Designing a minibinder against a KaiB family clock protein

The binder covers a patch of loops, short helical stretches and a bit of strand on a circadian clock KaiB family protein from Phenylobacterium terrae. This surface mixes nonpolar side chains, exposed backbone and charged groups. The 94-residue minibinder meets it with its second and third helices.

Target sequence: MAGAPAPPLDLRLYVAGDSAGARRARENLQRLRTHLPAGSAVEVVDVLVEPGLAEAAGILATPTLSDDGHDPPRRIVGDLSDLDRVMDFFGLAPREAGE

Starting binder: SLKEYFKSLDPEEAEKVRKNLIMAIGFFIRAQILELMQIQEELEKAEKLSGGEREKKIKELEKRVDEVIEDLKKLKELFKIYDEFEEAMEEKLQ

Co-folded model of the target and the binder:
């Protein structure tokens, strides 16, 4: 199973402005990006600017990272600080020990 | 002025602005509540740590509480904007 490519993800991060939690989520998303499969899309939605998009998507709280390529979407709530947990949730390869 | 901008809106635009302000305020409030809930969960975990690990974790969580307090000041500004919107709408009805 080593070497099989994972399918690309279509990720959207919902944040509320530039609160401390939103800034942490954005920073952690950048760390996550280096582990995403090739071809993955990542978008950030500021719910203070576009609250209708978040409401239509059924987002209740922010920060939330959503994989909209699934039905139903897979979503993880929080600032993504536990990168290993986030990667496990989306089925991504775990980070190697001792990196 | 912001009030003059609000008064310039037709009824359909004004209703959309009202809904957007209410939703944005709600999302901001829920974001702070979520942060506080997560801090509380981490405090419960921290009480099971010992010595220096517990002290380090508690200091980290105290910083996050301070950040919530600072972000709540931004919430006051959002409420002021909403109040100005509703004041503008009342003035249009007169």
């Amino acid at each position: 199973m080593a070497g099989a490519p994972a399918p690309p993800l279509d990720l959207r991060l919902y944040v509320a402005g530039d609160s401390a939690g939103a800034r942490r989520a954005r920073e952690n998303l950048q760390r996550l990006r280096t582990h995403l499969p090739a071809g993955s899309a990542v978008e950030v939605v500021d719910v203070l600017v576009e609250p209708g998009l978040a409401e239509a998507a059924g987002i209740l709280a922010t920060p939330t990272l959503s994989d909209d390529g699934h039905d139903p979407p897979r979503r993880i709530v929080g600032d993504l600080s536990d990168l290993d947990r986030v990667m496990d949730f989306f089925g991504l390869a775990p980070r190697e020990a001792g990196e | 002025s912001l009030k003059e901008y609000f008064k310039s809106l037709d009824p359909e635009e004004a209703e959309k602005v009202r809904k957007n302000l209410i939703m944005a305020i709600g999302f901001f409030i829920r974001a702070q509540i979520l942060e506080l809930m997560q801090i509380q969960e981490e405090l419960e975990k921290a009480e099971k740590l010992s010595g220096g690990e517990r002290e380090k974790k508690i200091k980290e969580l105290e910083k996050r509480v301070d950040e919530v307090i600072e972000d709540l000041k931004k919430l006051k500004e959002l409420f002021k904007i909403y109040d100005e919107f509703e004041e503008a709408m009342e003035e249009k009805l007169q």

All structures and changes in binding here are computed, not measured. Each variant is made from the best design so far and compared with it, and substitutions are always in the binder.

Do we lose affinity if we change F to Y at position 27, R to K at 30, L to H at 34 and E to V at 35? The binder's F27 nestles among target V47, P51, A54 and I59. Its R30 hydrogen-bonds to the target's L60 backbone, L34 touches target V77, and E35 pairs with target R24. Yes, predicted affinity falls sharply. No reliable bound arrangement emerges, and no single substitution can be blamed.

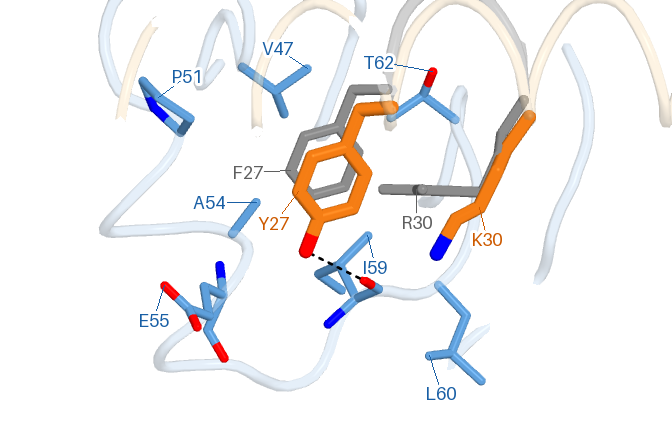
F to Y at 27 and R to K at 30 near target V47, P51, I59 and L60, with old side chains gray, new ones orange and target residues blue. The close-ups each come from a single predicted structure, whose polar contacts are dashed; the description keeps to bonds found in a majority of the models.

Is the binder likely to be stickier with F to K at position 28, R to N at 64, E to R at 67 and K to S at 74? Binder F28 touches target L48, and R64 sits near the like-charged target R24. Binder E67 meets target A20 and R24, while K74 bonds to target D18 near R23. No, it is likely far less sticky, with no trustworthy placement. Turning a salt-bridge partner of target R24 into another positive charge may contribute.

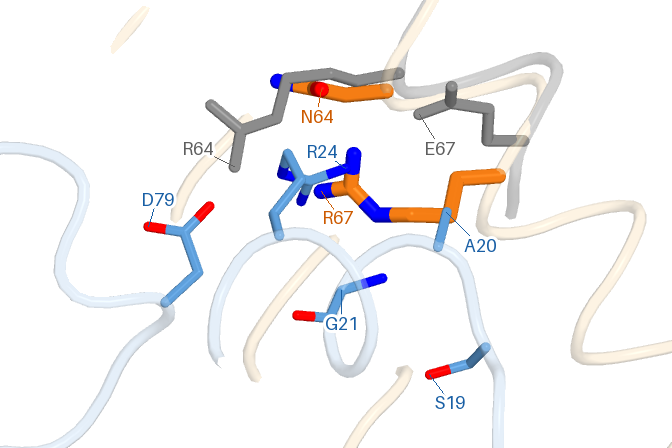
E to R at 67 and R to N at 64, laid onto the earlier pose near target A20 and R24.

Is the interaction likely to be reinforced by N to Y at position 20 and F to K at 27? Both original residues lean on target P51, with F27 also covering its nonpolar neighbors. No, it is likely badly undermined. The model cannot place the binder with confidence, perhaps because a charged lysine suits that oily patch poorly.

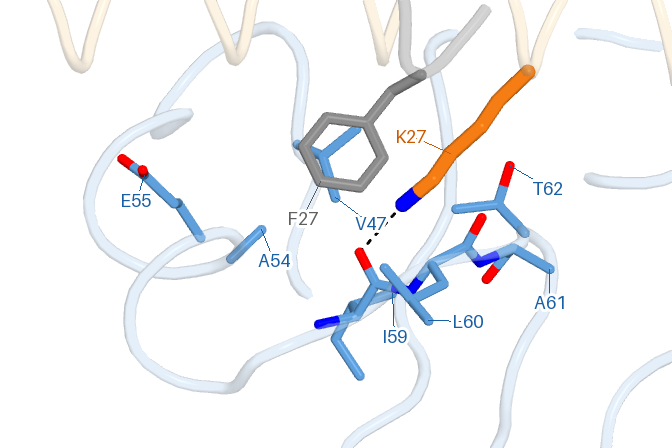
F to K at 27 beside target V47, A54 and I59.

Does affinity drop with A to E at position 24, F to W at 28, A to S at 31 and E to I at 35? Binder A24 and F28 rest on target L48, A31 grazes target A16 and T62, and E35 forms a salt bridge with target R24. Yes, predicted affinity drops steeply, and the binding mode is uncertain. Crowding around target L48 and loss of the salt bridge are both plausible causes.

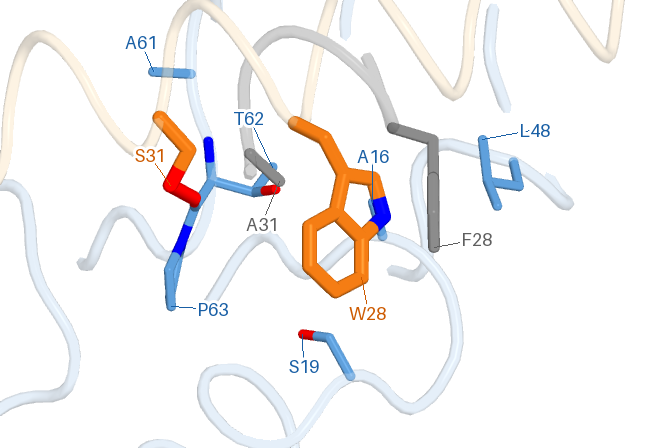
F to W at 28 and A to S at 31 near target A16, L48 and T62.

Is Q to A at position 40 likely to make the binder stickier? This glutamine has no lasting contact with the target. Yes, it is likely stickier, and this becomes the best design so far. The alanine makes no steady contact either, though binder F28 now reaches target S19. Alanine favors helices and may steady this one, but the contacts offer little explanation.

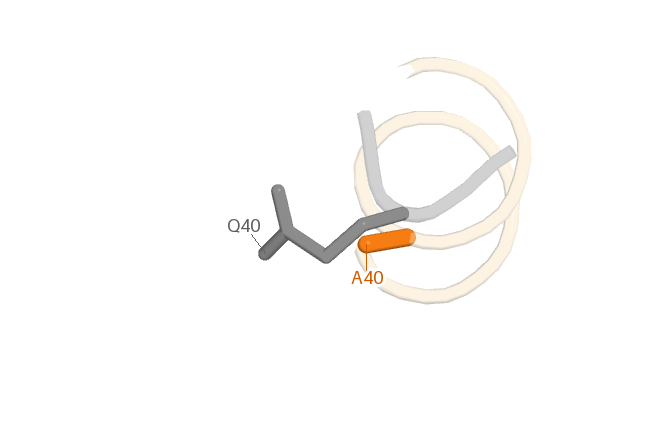
Q to A at 40, with no target residue close enough to draw.

Are we likely to reinforce the interaction with S to M at position 1, F to E at 27, R to M at 64 and K to Y at 74? Binder S1 has no steady contact, F27 fills the nonpolar patch, R64 lies near target R24, and K74 bonds to the target's D18 backbone. No, it is likely severely undermined, leaving no dependable model of the complex. Burying a charge at 27 is again a suspect, though not an isolated one.

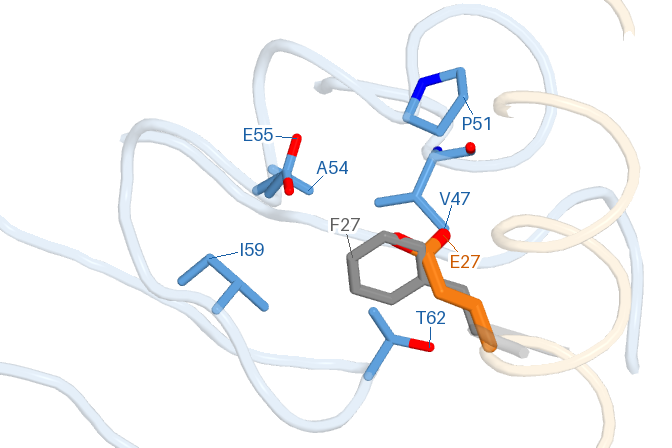
F to E at 27, laid onto the earlier pose near target V47, P51 and I59.

Do we give up affinity with N to I at position 20, M to V at 23, A to K at 31 and Q to N at 32? Binder N20 and M23 lie against target P51, and M23 also meets target E55. Binder A31 brushes target A16 and T62, and Q32 brushes target S19. Yes, predicted affinity is much lower, with no convincing fit. A long lysine may lack room at 31, although any of these substitutions could matter.

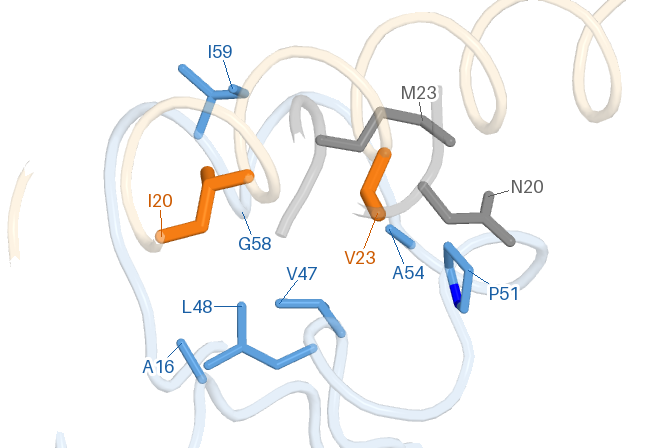
M to V at 23 and N to I at 20 near target L48, P51 and A54.

Would R to Q at position 30 and E to I at 35 likely make the binder stickier? The arginine bonds to the target's L60 backbone, and the glutamate pairs with target R24. No, it is likely much less sticky, and its position on the target is unresolved. Glutamine has a shorter reach and isoleucine cannot form a salt bridge, so both polar links may be lost.

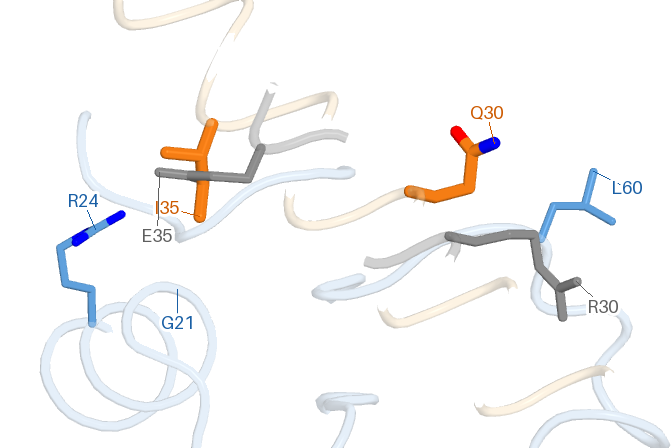
R to Q at 30 and E to I at 35 near target G21, R24 and L60.

Is the interaction likely to be strengthened by L to F at position 34? The leucine rests against the target's strand residue V77. No, it is likely weakened. The phenylalanine keeps that contact and adds target G78, so touching more does not explain the outcome. A rigid ring may simply fit less comfortably than leucine.

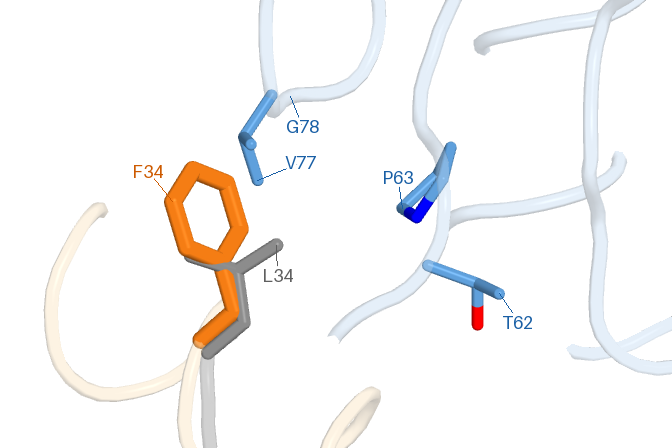
L to F at 34 beside target V77 and G78.

If we change R to M at position 64 and L to M at 78, do we lose affinity? Binder R64 is close to the like-charged target R24, and L78 has no steady target contact. No, we are predicted to gain it, and both substitutions join the best design so far. Binder M64 only skims target R24, while M78 reaches target L48. Relief of repulsion and new nonpolar contact could each help.

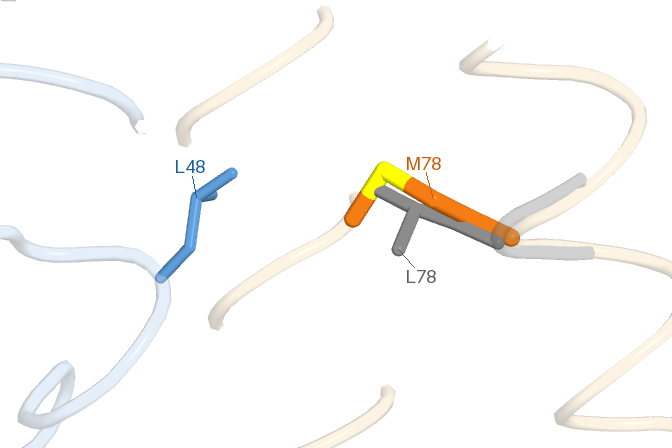
L to M at 78 beside target L48.

Is the binder likely to grow stickier with F to W at position 27 and Q to K at 38? Binder F27 occupies the nonpolar patch, and Q38 hydrogen-bonds to target D79. No, it is likely less sticky. The tryptophan spreads onto target L60, A61 and T62 and bonds to the P51 backbone, but binder R30 loses its backbone bond. The lysine links to target D79 and S81, yet sits near the positive target R24. These costs may outweigh the added contacts.

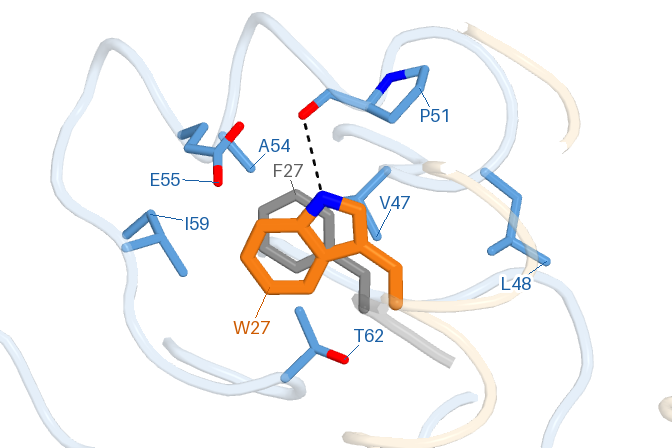
F to W at 27 among target V47, P51, I59 and T62.

Is binding likely to be reinforced by F to L at position 28, E to V at 35, E to Q at 67 and D to A at 71? Binder F28 touches target S19 and L48, and E35 pairs with target R24. Binder E67 and D71 both meet target A20, with D71 bonding to its backbone and touching S19. No, it is likely greatly undermined, and no credible docked structure results. Stripping acidic groups from beside the target's arginines is a plausible reason.

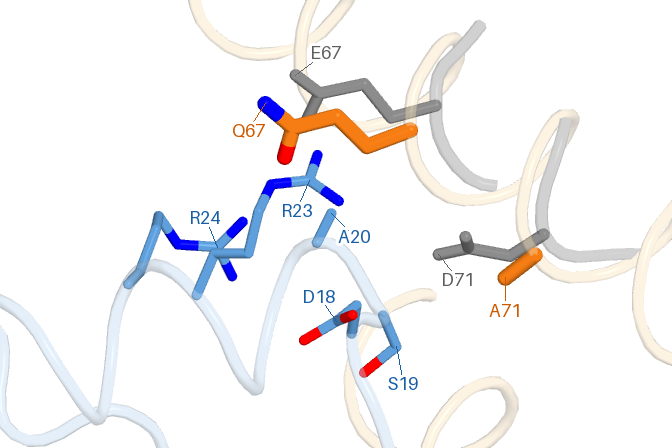
E to Q at 67 and D to A at 71, laid onto the earlier pose near target S19, A20, R23 and R24.

Do we sacrifice affinity with F to Y at positions 27 and 28, Q to M at 38 and F to L at 79? Binder F27 sits in its patch, F28 touches target S19 and L48, Q38 bonds to target D79, and F79 has no steady contact. No, predicted affinity rises, and all four carry into the best design so far. Both tyrosines keep the earlier packing, and Y27 adds hydrogen bonds to the backbone of target A54, E55 and I59. Binder M38 lies against target D79, while L79 makes no steady contact. The new bonds may help, though the credit cannot be divided. Tyrosine at 27 also appeared in the first variant, so a losing combination need not condemn each member.

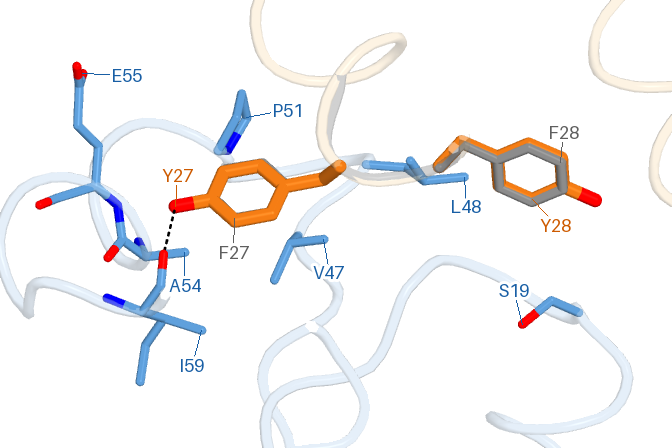
F to Y at 27 and 28 near target S19, L48, A54, E55 and I59.

Is A to Y at position 24 likely to give a stickier binder? The alanine sits against target L48. No, it is likely far less sticky. The tyrosine still touches L48, but binder Y27 loses its contact with target P51 and its bond to the A54 backbone. The added bulk probably pushes Y27 out of place.

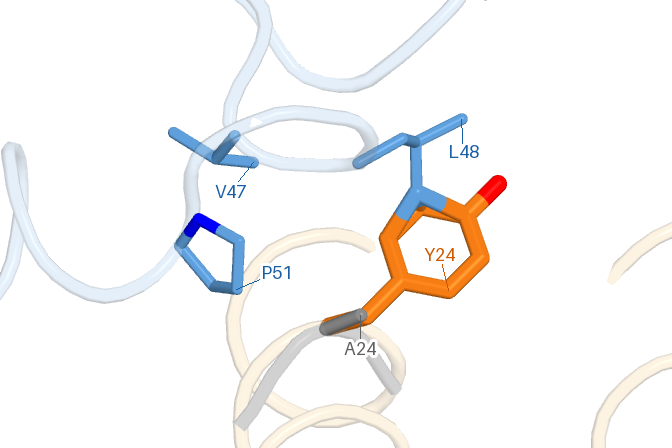
A to Y at 24 near target V47, L48 and P51.

Is the interaction likely to be bolstered by R to I at position 30 and L to F at 34? Binder R30 bonds to the target's L60 backbone, and L34 touches target V77. No, it is likely undermined. The isoleucine meets target A61 but has no side-chain hydrogen bond to offer, the phenylalanine stays on V77, and binder Y27 loses its bond to target A54. Since F34 was already unfavorable alone, the arginine's share is unclear.

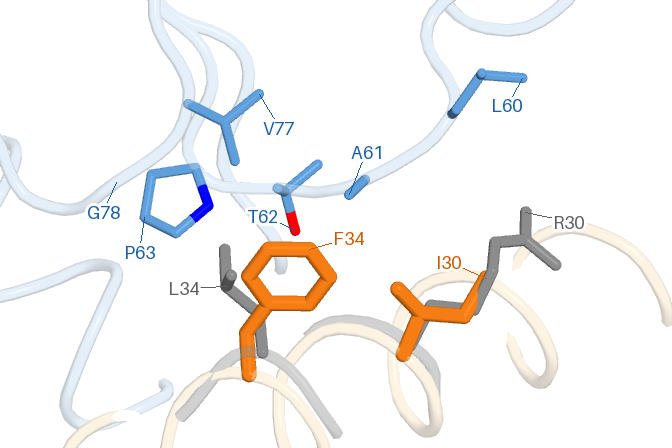
L to F at 34 and R to I at 30 near target L60, A61 and V77.

Do we lose affinity with N to E at position 20, M to E at 23, A to P at 24 and E to T at 67? Binder N20 and M23 touch target P51, M23 also touches E55, and A24 meets target L48. Binder E67 rests on target A20 and pairs with R23 and R24. Yes, predicted affinity falls a long way. Binder E20 hardly reaches target P51, Y27 loses it, and P24 now touches it. Binder E23 faces the like-charged target E55, and T67 lacks the salt bridges. Poorer charge matching and a proline within the helix probably both cost.

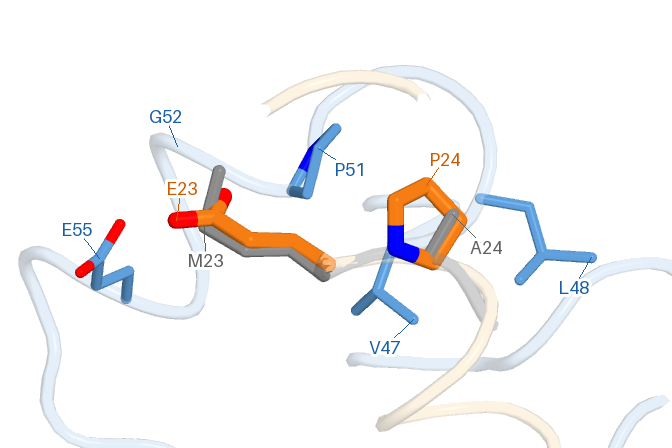
M to E at 23 and A to P at 24 near target L48, P51 and E55.

Is the binder likely to be stickier with A to V at position 31? The alanine makes only glancing contact with target A16 and T62. No, it is likely much less sticky. The valine presses on T62, while binder Y27 loses target P51 and its backbone bonds to A54 and E55. Even a little extra bulk here seems to unseat the helix.

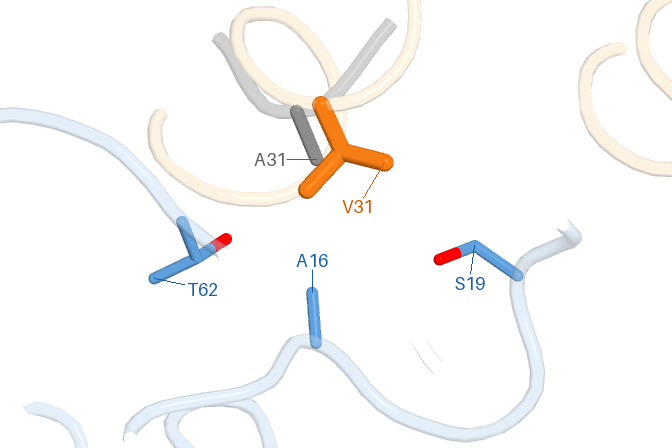
A to V at 31 near target A16, S19 and T62.

Is the interaction likely to be reinforced by P to E at position 11 and D to K at 83? Neither residue has a steady contact with the target. No, it is likely left about as is, and the pair is not carried forward. The new side chains make no steady contact either, which probably explains the indifference.

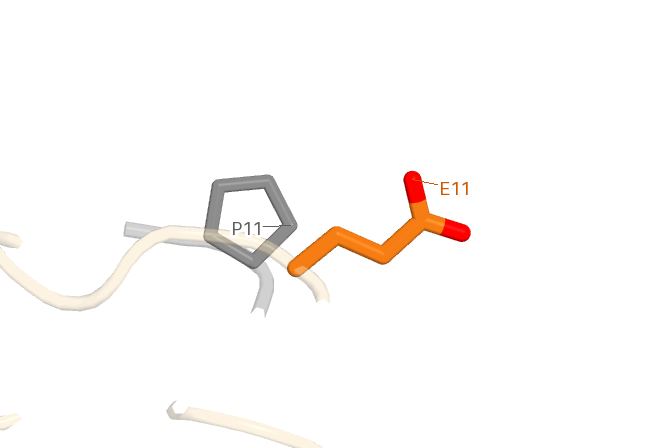
P to E at 11, with no target residue close enough to draw.

The best design overall carries Y27, Y28, M38, A40, M64, M78 and L79. It is predicted to bind far better than the start, with a confidently modelled interface.

Final binder: SLKEYFKSLDPEEAEKVRKNLIMAIGYYIRAQILELMMIAEELEKAEKLSGGEREKKIKELEKMVDEVIEDLKKLKEMLKIYDEFEEAMEEKLQ

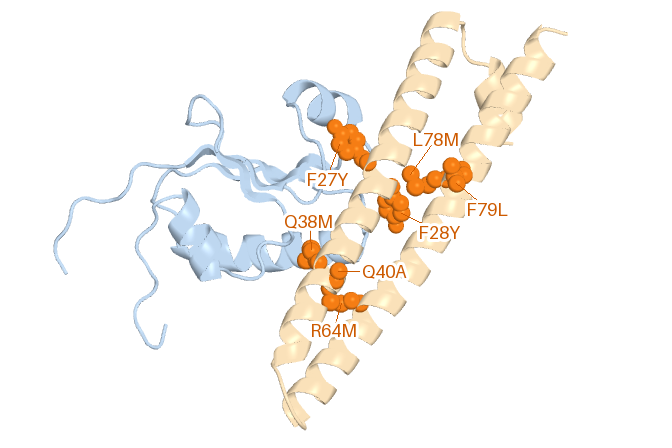
The final complex, with the target pale blue, the binder pale orange and side chains that differ from the start as orange spheres.

The predictions favor an aromatic ring at binder position 27, set among target V47, P51, A54 and I59, with tyrosine able to bond to the surrounding backbone as well. Variants with a charge or a tryptophan there fare worse, though always with other substitutions. Alanine is favored at binder positions 24 and 31, where larger side chains appear to dislodge that ring. Around it, the best design places N20 and M23 on target P51, and Y28 and M78 on target L48. At binder position 34, leucine suits target V77 better than phenylalanine.

On the polar side, the predictions favor keeping binder R30 for the target's L60 backbone, D71 for its A20 backbone, and acidic E35 and E67 facing its R23 and R24 region, although none was tested alone. Uncharged methionines at binder positions 38 and 64 belong to the favored combinations. The things to avoid are added positive charge near target R24, negative charge near target E55, proline in the contact helix, and bulk that gains a local contact at the expense of its neighbors.